Mutating a nanobody against a Paenibacillus FeS cluster biogenesis domain-containing protein

The target is an FeS cluster biogenesis domain-containing protein from Paenibacillus.

Target sequence: MRVEFDSMAKERLEKALNGQPGYFKLITENEGCATGGIFNILLLSEAGATDKPLDSEAFSFLVDAQQEIYFEQTLRLKGHPTFPSFRLSSDSMLYSDHVIIKDRRENLNKAV

Starting nanobody, numbered sequentially rather than by an antibody scheme: QVQLQESGGGLVQAGGSLRLSCAASGRTSDIAIIGWFRQAPGKEREFVAAIIWRGGSTYDADSVKGRFAISRDNAKNTVYLQMNSLKPEDTAVYYCAAMLKPKSPNSDEVEVYWGQGTQVTVSS

Computed backbone of the complex, before any changes:
């Protein structure tokens, strides 16, 4: 499974890292949701035991092994020029047009 | 097309509260994200807060985290920005903006519509 991204997405991923190490985990939150899955990116200090790396040209991207089935082989992440969000798609479908990064690296980013 | 009408701006003392409203009309079924930006004199426009139209998830800028809250009316065509613990540096013109869904998964087109803005002035 692979993720590709445009220049705007690269810029936003770099800004989210803010000069600190991190793993971007692609997730879907289906439980308790009557309208289907919600797609987001967690920014983590470390990979979890069931996380699998995605093939990407830059950054450390992960997916949980049990969620891999929700995604096609090649994913595209595009940055939105106005709102701080991403569009996540494949060649055949749009997963979400409003993916956001949720930073969970509390101890690494606690400078102030 | 989407039309956005802001209201609720005004003059308030530091530490006070205001609630901004943004009424959306037109192609509202095509909205993906709606939210607020602000622009202070001599500064660039900055993101404040947004709500994802479907599902109602919210996110906000670090500068307003814990003080501002975005919400949506049950009528689903109006969003609110509740602004608490206001500071003089929150003084700005506040703009509502809406991003529409892309026409296809591979479309690079992004439609964004803006309101006219509402002035918020926080005095010390």
């Amino acid at each position: 499974m692979r993720v590709e991204f445009d220049s705007m997405a690269k810029e936003r991923l770099e800004k989210a890292l803010n000069g600190q190490p991190g793993y971007f985990k692609l997730i879907t939150e289906n439980e308790g949701c009557a309208t289907g899955g919600i797609f987001n990116i967690l920014l983590l200090s470390e990979a979890g035991a069931t996380d699998k790396p995605l093939d990407s040209e830059a950054f450390s991207f992960l997916v949980d092994a049990q969620q891999e089935i929700y995604f096609e082989q090649t994913l595209r992440l595009k940055g939105h020029p106005t709102f701080p969000s991403f569009r996540l798609s494949s060649d055949s479908m749009l997963y979400s047009d409003h993916v956001i990064i949720k930073d969970r690296r509390e101890n690494l980013n606690k400078a102030v | 097309q989407v039309q956005l009408q802001e209201s609720g701006g005004g003059l308030v003392q530091a530490g006070g509260s205001l609630r901004l409203s943004c009424a959306a009309s037109g192609r509202t079924s095509d909205i993906a994200i709606i939210g607020w930006f602000r622009q202070a004199p001599g500064k660039e426009r900055e993101f404040v807060a947004a709500i994802i139209w479907r599902g109602g998830s919210t996110y906000d800028a670090d500068s307003v985290k814990g003080r501002f809250a975005i919400s949506r009316d049950n009528a689903k065509n109006t969003v609110y920005l509740q602004m608490n613990s206001l500071k003089p540096e929150d003084t700005a013109v506040y703009y509502c903006a809406a991003m529409l869904k892309p026409k296809s998964p591979n479309s690079d087109e992004v439609e964004v519509y803006w309101g006219q803005g509402t002035q918020v002035t926080v005095s010390s």

All structures and binding changes here are computed predictions, not experimental observations.

Problem 1. The starting design is the first template. How does it respond to A50Y+S107G, in CDR2 and CDR3?

Solution. The pair is predicted to be neutral, so the template stays. Ala50 touches the target's Phe83, and the larger Tyr50 also reaches Pro84 and Ile100. Gly107 keeps the backbone hydrogen bond to target Arg87, which needs no side chain. Nearby CDR3 residues gain hydrogen bonds, without evident benefit.

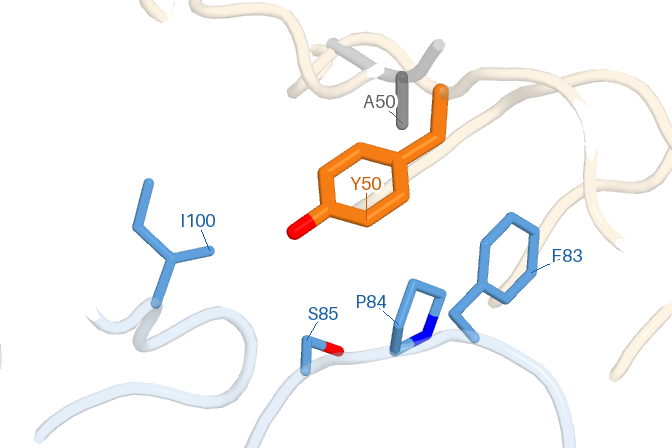
A50Y beside target Phe83, Pro84 and Ile100, with the old side chain gray, the new one orange and target residues blue. The close-ups each come from a single predicted structure, whose polar contacts are dashed; a bond that most other predictions lack is treated as absent in the text.

Problem 2. What follows from Y59R in CDR2 together with A97V in CDR3?

Solution. The design ranks worse and is dropped. In the template, Tyr59 lies against the target's Pro84 and Ile100, and Ala97 against its Phe83. The mutant cannot be placed reliably, so a poor match between charged arginine and this nonpolar patch is only a guess.

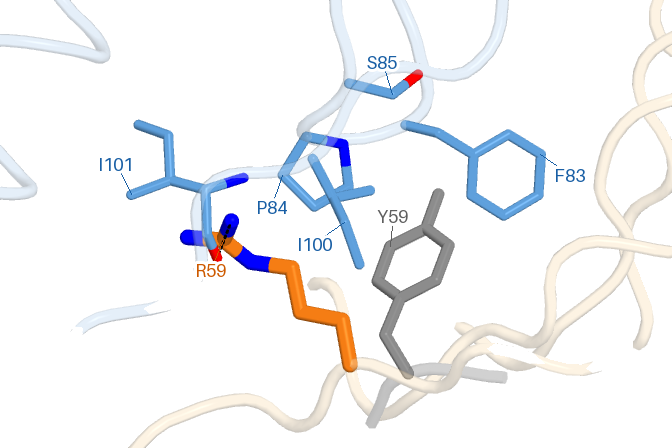
Y59R with target Phe83, Pro84 and Ile100.

Problem 3. How do the larger CDR3 side chains of S107Y+V110M fare?

Solution. They rank about level with the template, which is retained. Tyr107 loses the backbone hydrogen bond to target Arg87, and binder Asp108 loses its salt bridge to target Lys78. Met110 trades valine's contact with target Pro81 for His80 and Arg87, which may compensate.

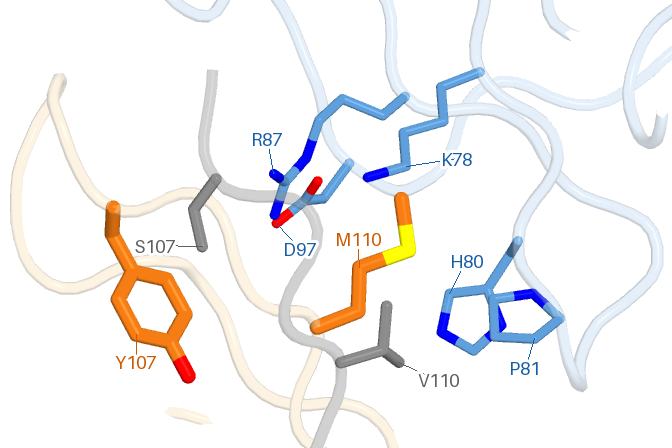
S107Y+V110M with target Lys78, His80, Pro81 and Arg87.

Problem 4. What is the effect of I33Y+Y59K, in CDR1 and CDR2?

Solution. It is predicted to be strongly deleterious. Ile33 originally nestles against the target's Phe83 and His98, while Tyr59 covers its Pro84 and Ile100. No trustworthy arrangement emerges for the mutant, so contacts cannot show whether the added bulk or the added charge is responsible.

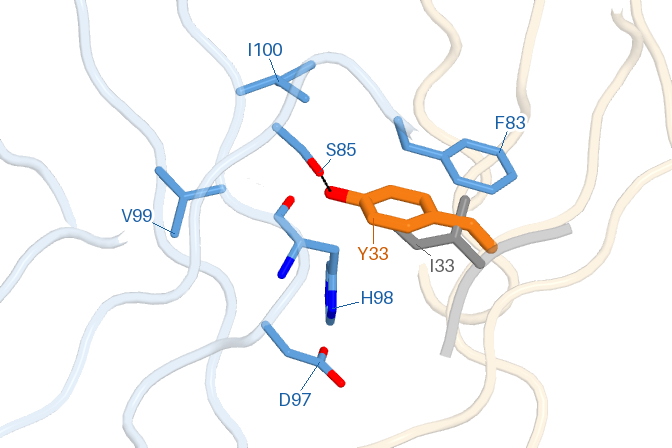
I33Y with target Phe83, Asp97 and His98.

Problem 5. Where does I52S+S107G, shrinking residues in CDR2 and CDR3, rank?

Solution. It ranks about the same and is not adopted. Ser52 meets target His98 as isoleucine does, and Gly107 preserves the backbone bond to target Arg87. As in the first trial, extra hydrogen bonds from binder Pro105 and Asn106 bring no net gain.

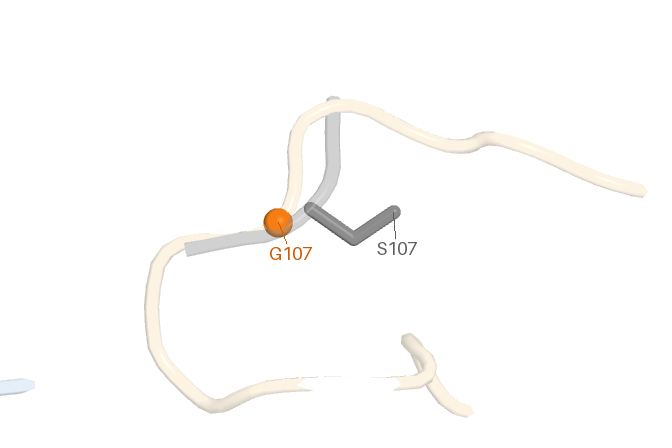
S107G, with no target residue near enough to be drawn.

Problem 6. What happens with I33L in CDR1 and M99D in CDR3?

Solution. The design ranks better and becomes the template. Leu33 keeps isoleucine's contacts with target Phe83 and His98. Met99 simply rests against the target's His80 and Phe83, whereas Asp99 also hydrogen-bonds to His80 and His98. A carboxylate is a good partner for histidine, which probably outweighs the like charge of target Asp97 nearby, although this trial does not separate the mutations.

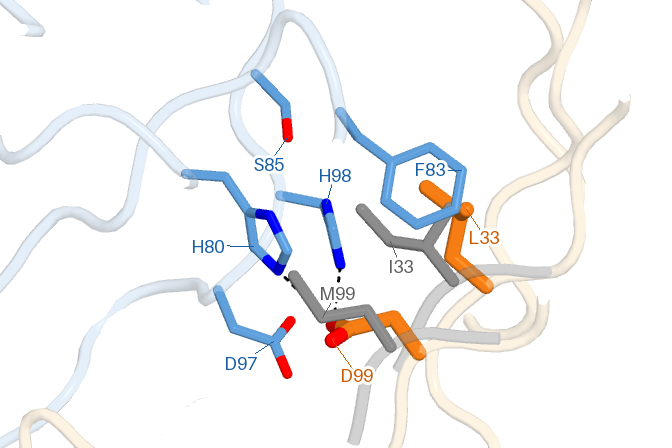
I33L+M99D with target His80, Phe83, Asp97 and His98.

Problem 7. Does P102G, alone in CDR3, change the ranking?

Solution. Yes, it is predicted to be beneficial and is carried forward. Pro102 leans on the target's Arg87, Leu94 and Asp97. Gly102 instead makes a backbone hydrogen bond to Asp97, and binder Pro105 gains contact with target Asp91. Glycine has the amide hydrogen and flexibility that proline lacks, which plausibly allows the new bond.

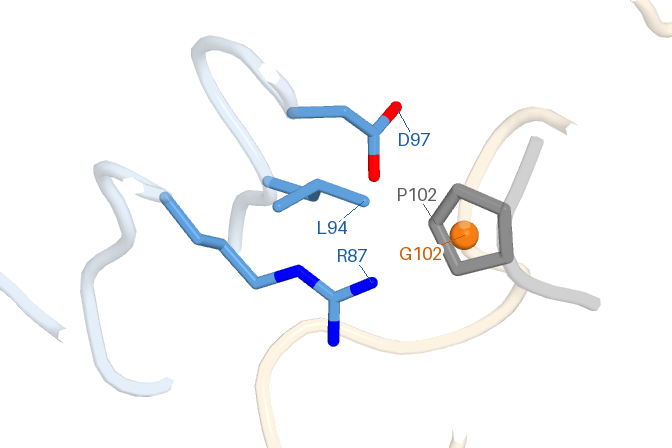
P102G with target Arg87, Leu94 and Asp97.

Problem 8. How does Y59K+V110L, in CDR2 and CDR3, compare with this template?

Solution. It ranks worse. Lys59 still reaches target Ile100 but gives up Pro84, and Leu110 loses valine's hold on target His80 and Pro81. The salt bridge from binder Asp108 also disappears. Poorer packing at either site could explain the decline.

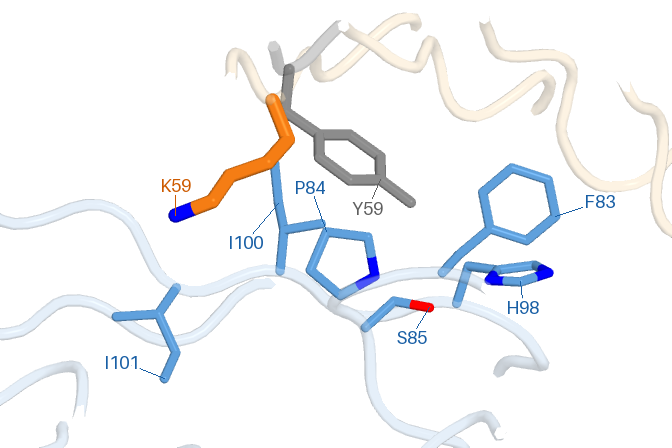
Y59K with target Pro84, His98 and Ile100.

Problem 9. D99N+D108G removes negative charges from CDR3. What is the result?

Solution. The design ranks far worse. Asn99 keeps the hydrogen bond to target His80 but not to His98, and Gly108 cannot replace the salt bridge to target Lys78. Either carboxylate, or both, may matter.

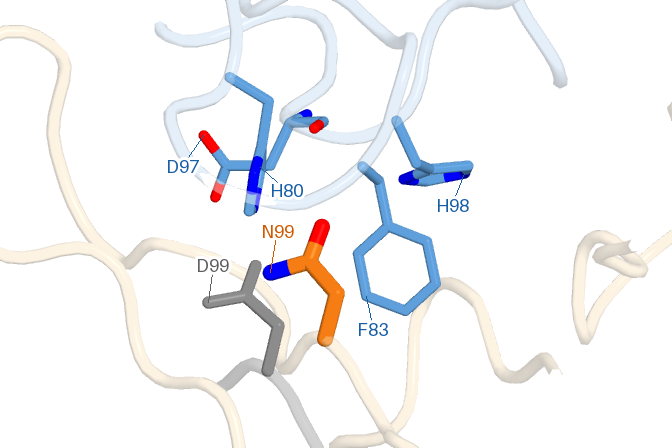
D99N with target His80, Phe83 and His98.

Problem 10. What does I52H do in CDR2?

Solution. This mutation is predicted to be highly deleterious. His52 touches target His98 just as Ile52 does, so the direct contact explains little. However, binder Arg54 loses the target's Thr35 and Gly36, and framework Phe47 loses its Phe83, suggesting that the ring shifts neighbouring parts of the interface.

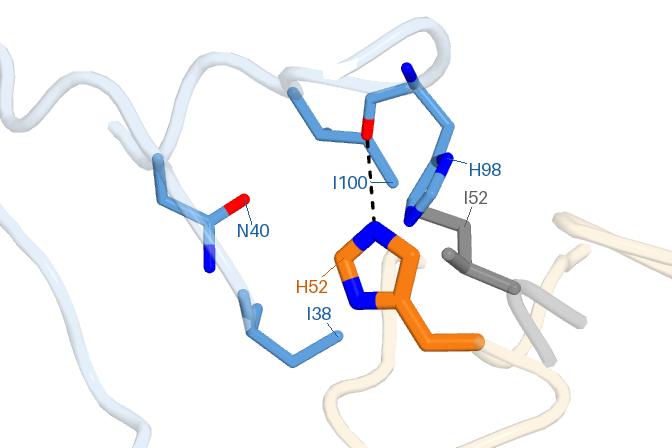
I52H with target Ile38, Asn40 and His98.

Problem 11. How does the CDR2 mutation R54N fare?

Solution. It ranks far worse than the template. Arg54 hydrogen-bonds to the backbone of target Thr35 and lies along Gly36, while Asn54 finds no lasting contact, probably because it is too short. Binder Asp99 also loses its bond to target His98.

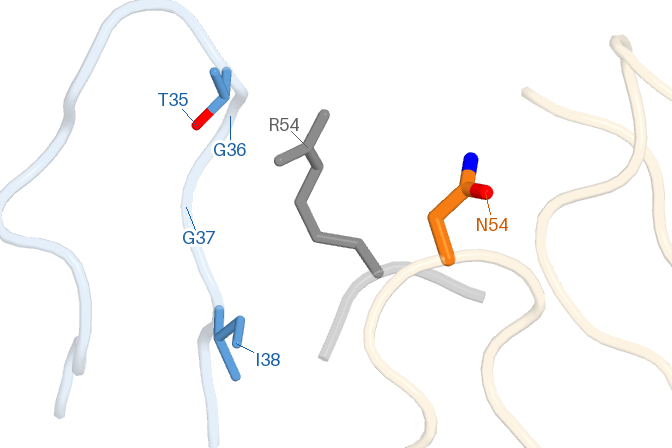
R54N with target Thr35, Gly36 and Gly37.

Problem 12. What comes of R54S+D99L, spanning CDR2 and CDR3?

Solution. A strongly deleterious effect is predicted. Ser54 no longer reaches target Thr35 or Gly36. Leu99 still sits against the target's His80 and Phe83, but its side chain cannot hydrogen-bond to either histidine. Both losses probably contribute.

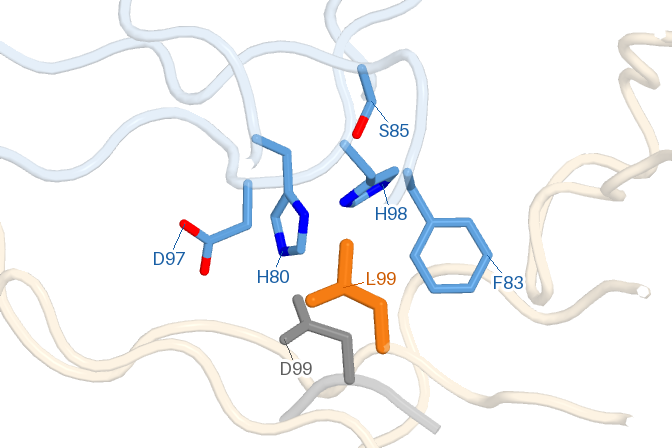
D99L with target His80, Phe83 and His98.

Problem 13. Y59L+D99M alters CDR2 and returns methionine to CDR3. Where does it rank?

Solution. It ranks worse. Leu59 retains target Pro84 but not Ile100. Met99 contacts the target's His80, Phe83 and Asp97 without aspartate's hydrogen bonds. Relieving the charge repulsion with Asp97 apparently does not make up for these losses.

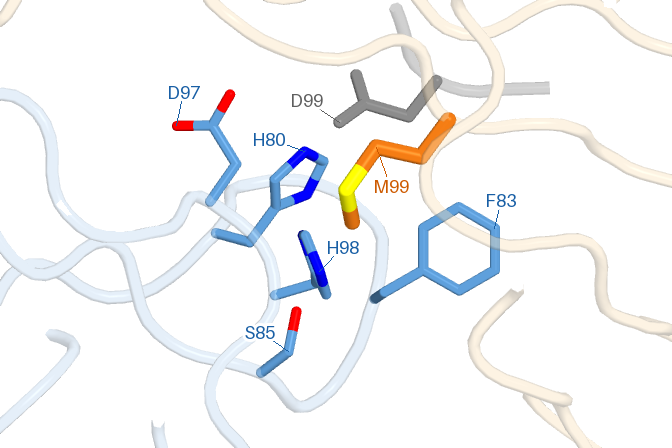
D99M with target His80, Phe83, Asp97 and His98.

Problem 14. What is predicted for D99P on its own in CDR3?

Solution. The mutant ranks far worse. Pro99 touches only Phe83 on the target, abandoning both histidines, and binder Arg54 lets go of target Thr35 and Gly36. This supports a role for aspartate's hydrogen bonds, though proline may also distort the backbone.

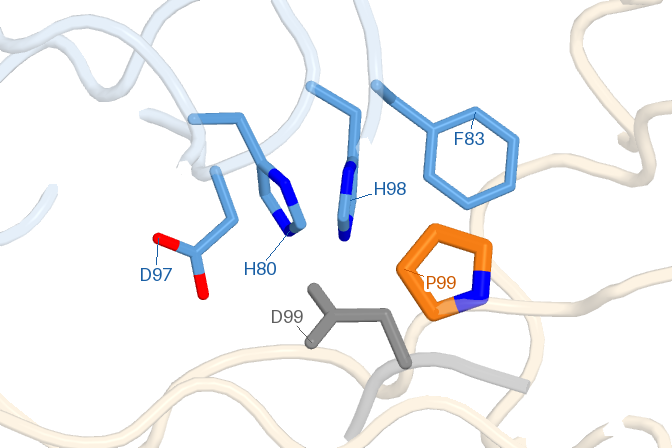
D99P with target His80, Phe83 and His98.

Problem 15. How does the template respond to L33A+R54K, in CDR1 and CDR2?

Solution. The pair is predicted to be beneficial and gives the new template. Ala33 keeps target His98 but releases Phe83, which gains binder Ala50 as a neighbour and loses Phe47. Lys54, long and positive like arginine, preserves the hydrogen bond to the target's Thr35 backbone, though not the Gly36 contact. These changes do not clearly explain the gain, and neither mutation can be credited alone.

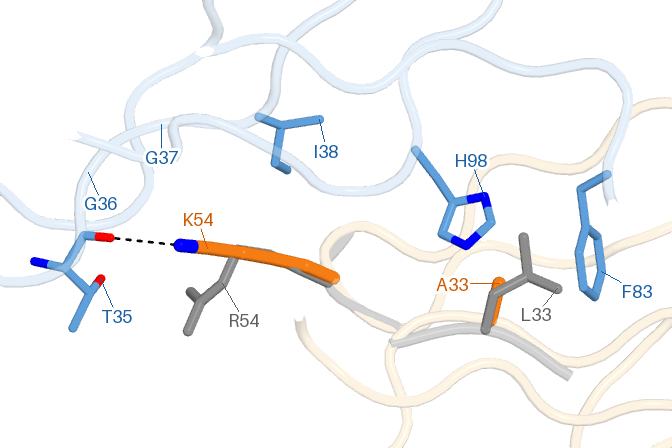
L33A+R54K with target Thr35, Gly36, Phe83 and His98.

Problem 16. What happens when G102P restores the original proline in CDR3?

Solution. The design ranks worse, so glycine stays. Pro102 regains contact with target Arg87 and Leu94 but forfeits the backbone hydrogen bond to Asp97. Together with trial 7, this suggests that the bond, or glycine's flexibility, is worth more than proline's packing.

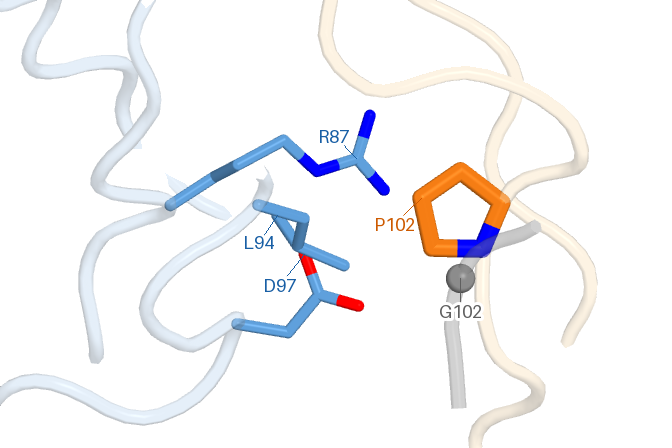
G102P with target Arg87, Leu94 and Asp97.

Problem 17. What effect does K101P+N106D have in CDR3?

Solution. It is predicted to be deleterious. Lys101 only grazes target Asp97, and Pro101 sits more firmly against it, while binder Ala32 loses that contact. Asp106 gives up asparagine's faint contacts with target Arg76 and Asp91. A more negative loop near the target's aspartates may be unfavorable, as may proline's stiffness.

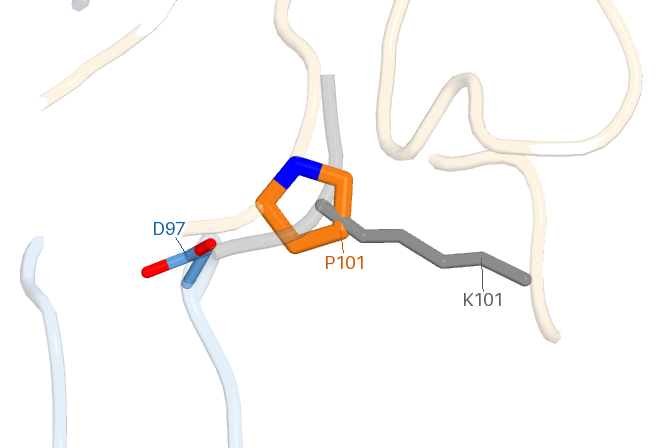
K101P with target Asp97.

Problem 18. How does I52H+N106D, in CDR2 and CDR3, compare with the template?

Solution. It ranks worse and is set aside. His52 adds target Ile38 to the existing His98 contact, while Asp106 leaves target Arg76 and merely brushes Asp91. Binder Ala32 and Pro105 lose target Asp97 and Leu94, respectively. Histidine is a plausible cause given trial 10, but it is not isolated here.

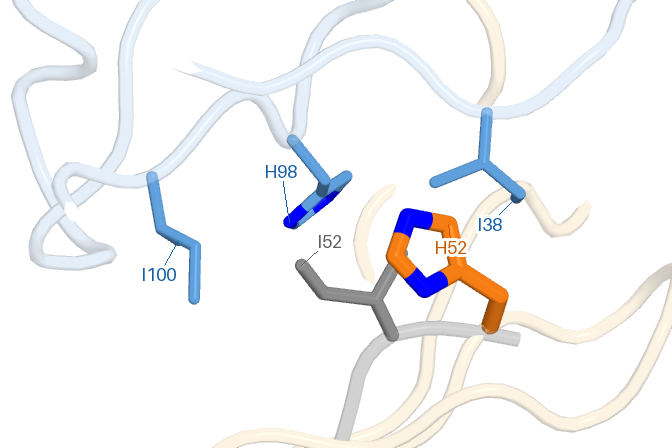
I52H with target Ile38, His98 and Ile100.

The best design overall comes from trial 15 and carries I33A+R54K+M99D+P102G relative to the start. It ranks far better than the starting nanobody, and its interface is modelled with confidence.

Final sequence: QVQLQESGGGLVQAGGSLRLSCAASGRTSDIAAIGWFRQAPGKEREFVAAIIWKGGSTYDADSVKGRFAISRDNAKNTVYLQMNSLKPEDTAVYYCAADLKGKSPNSDEVEVYWGQGTQVTVSS

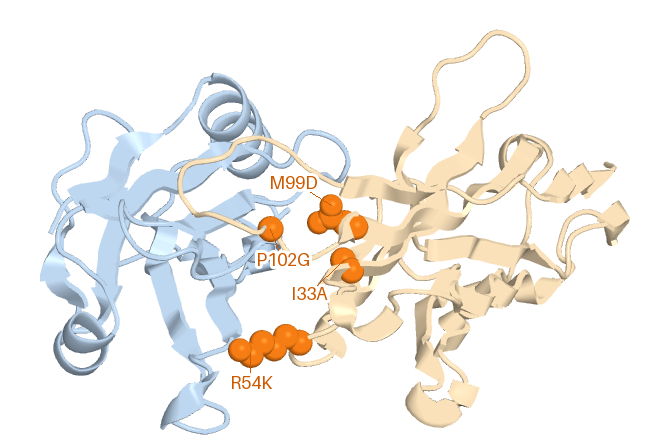
The final complex, with the target pale blue, the binder pale orange and side chains that differ from the start as orange spheres.

The predictions favor a binder that combines well-placed hydrogen bonds with nonpolar cover for the target loop from His80 to Pro84. In CDR3, that means aspartate at 99 to bridge target His80 and His98, and glycine at 102 to bond to target Asp97 through the backbone. Asp108, paired with target Lys78, may also help, although one neutral trial loses that salt bridge. In CDR2, position 54 appears to need a long, positive hydrogen-bond donor that reaches the target's Thr35 backbone.

For packing, the favored design keeps Tyr59 over target Pro84 and Ile100, Val110 against target His80 and Pro81, and Ala33 and Ile52 beside target His98. Framework Phe37, Phe47 and Trp114 supply aromatic surface along the target's Thr82 to Pro84.

The predictions disfavor histidine at 52, asparagine at 54 and proline at 99 or 102. Replacing Tyr59, or introducing Tyr33 or Asp106, also looks risky, though these are tried only alongside other mutations. Extra contacts alone are not enough, since several designs gain them and rank no better.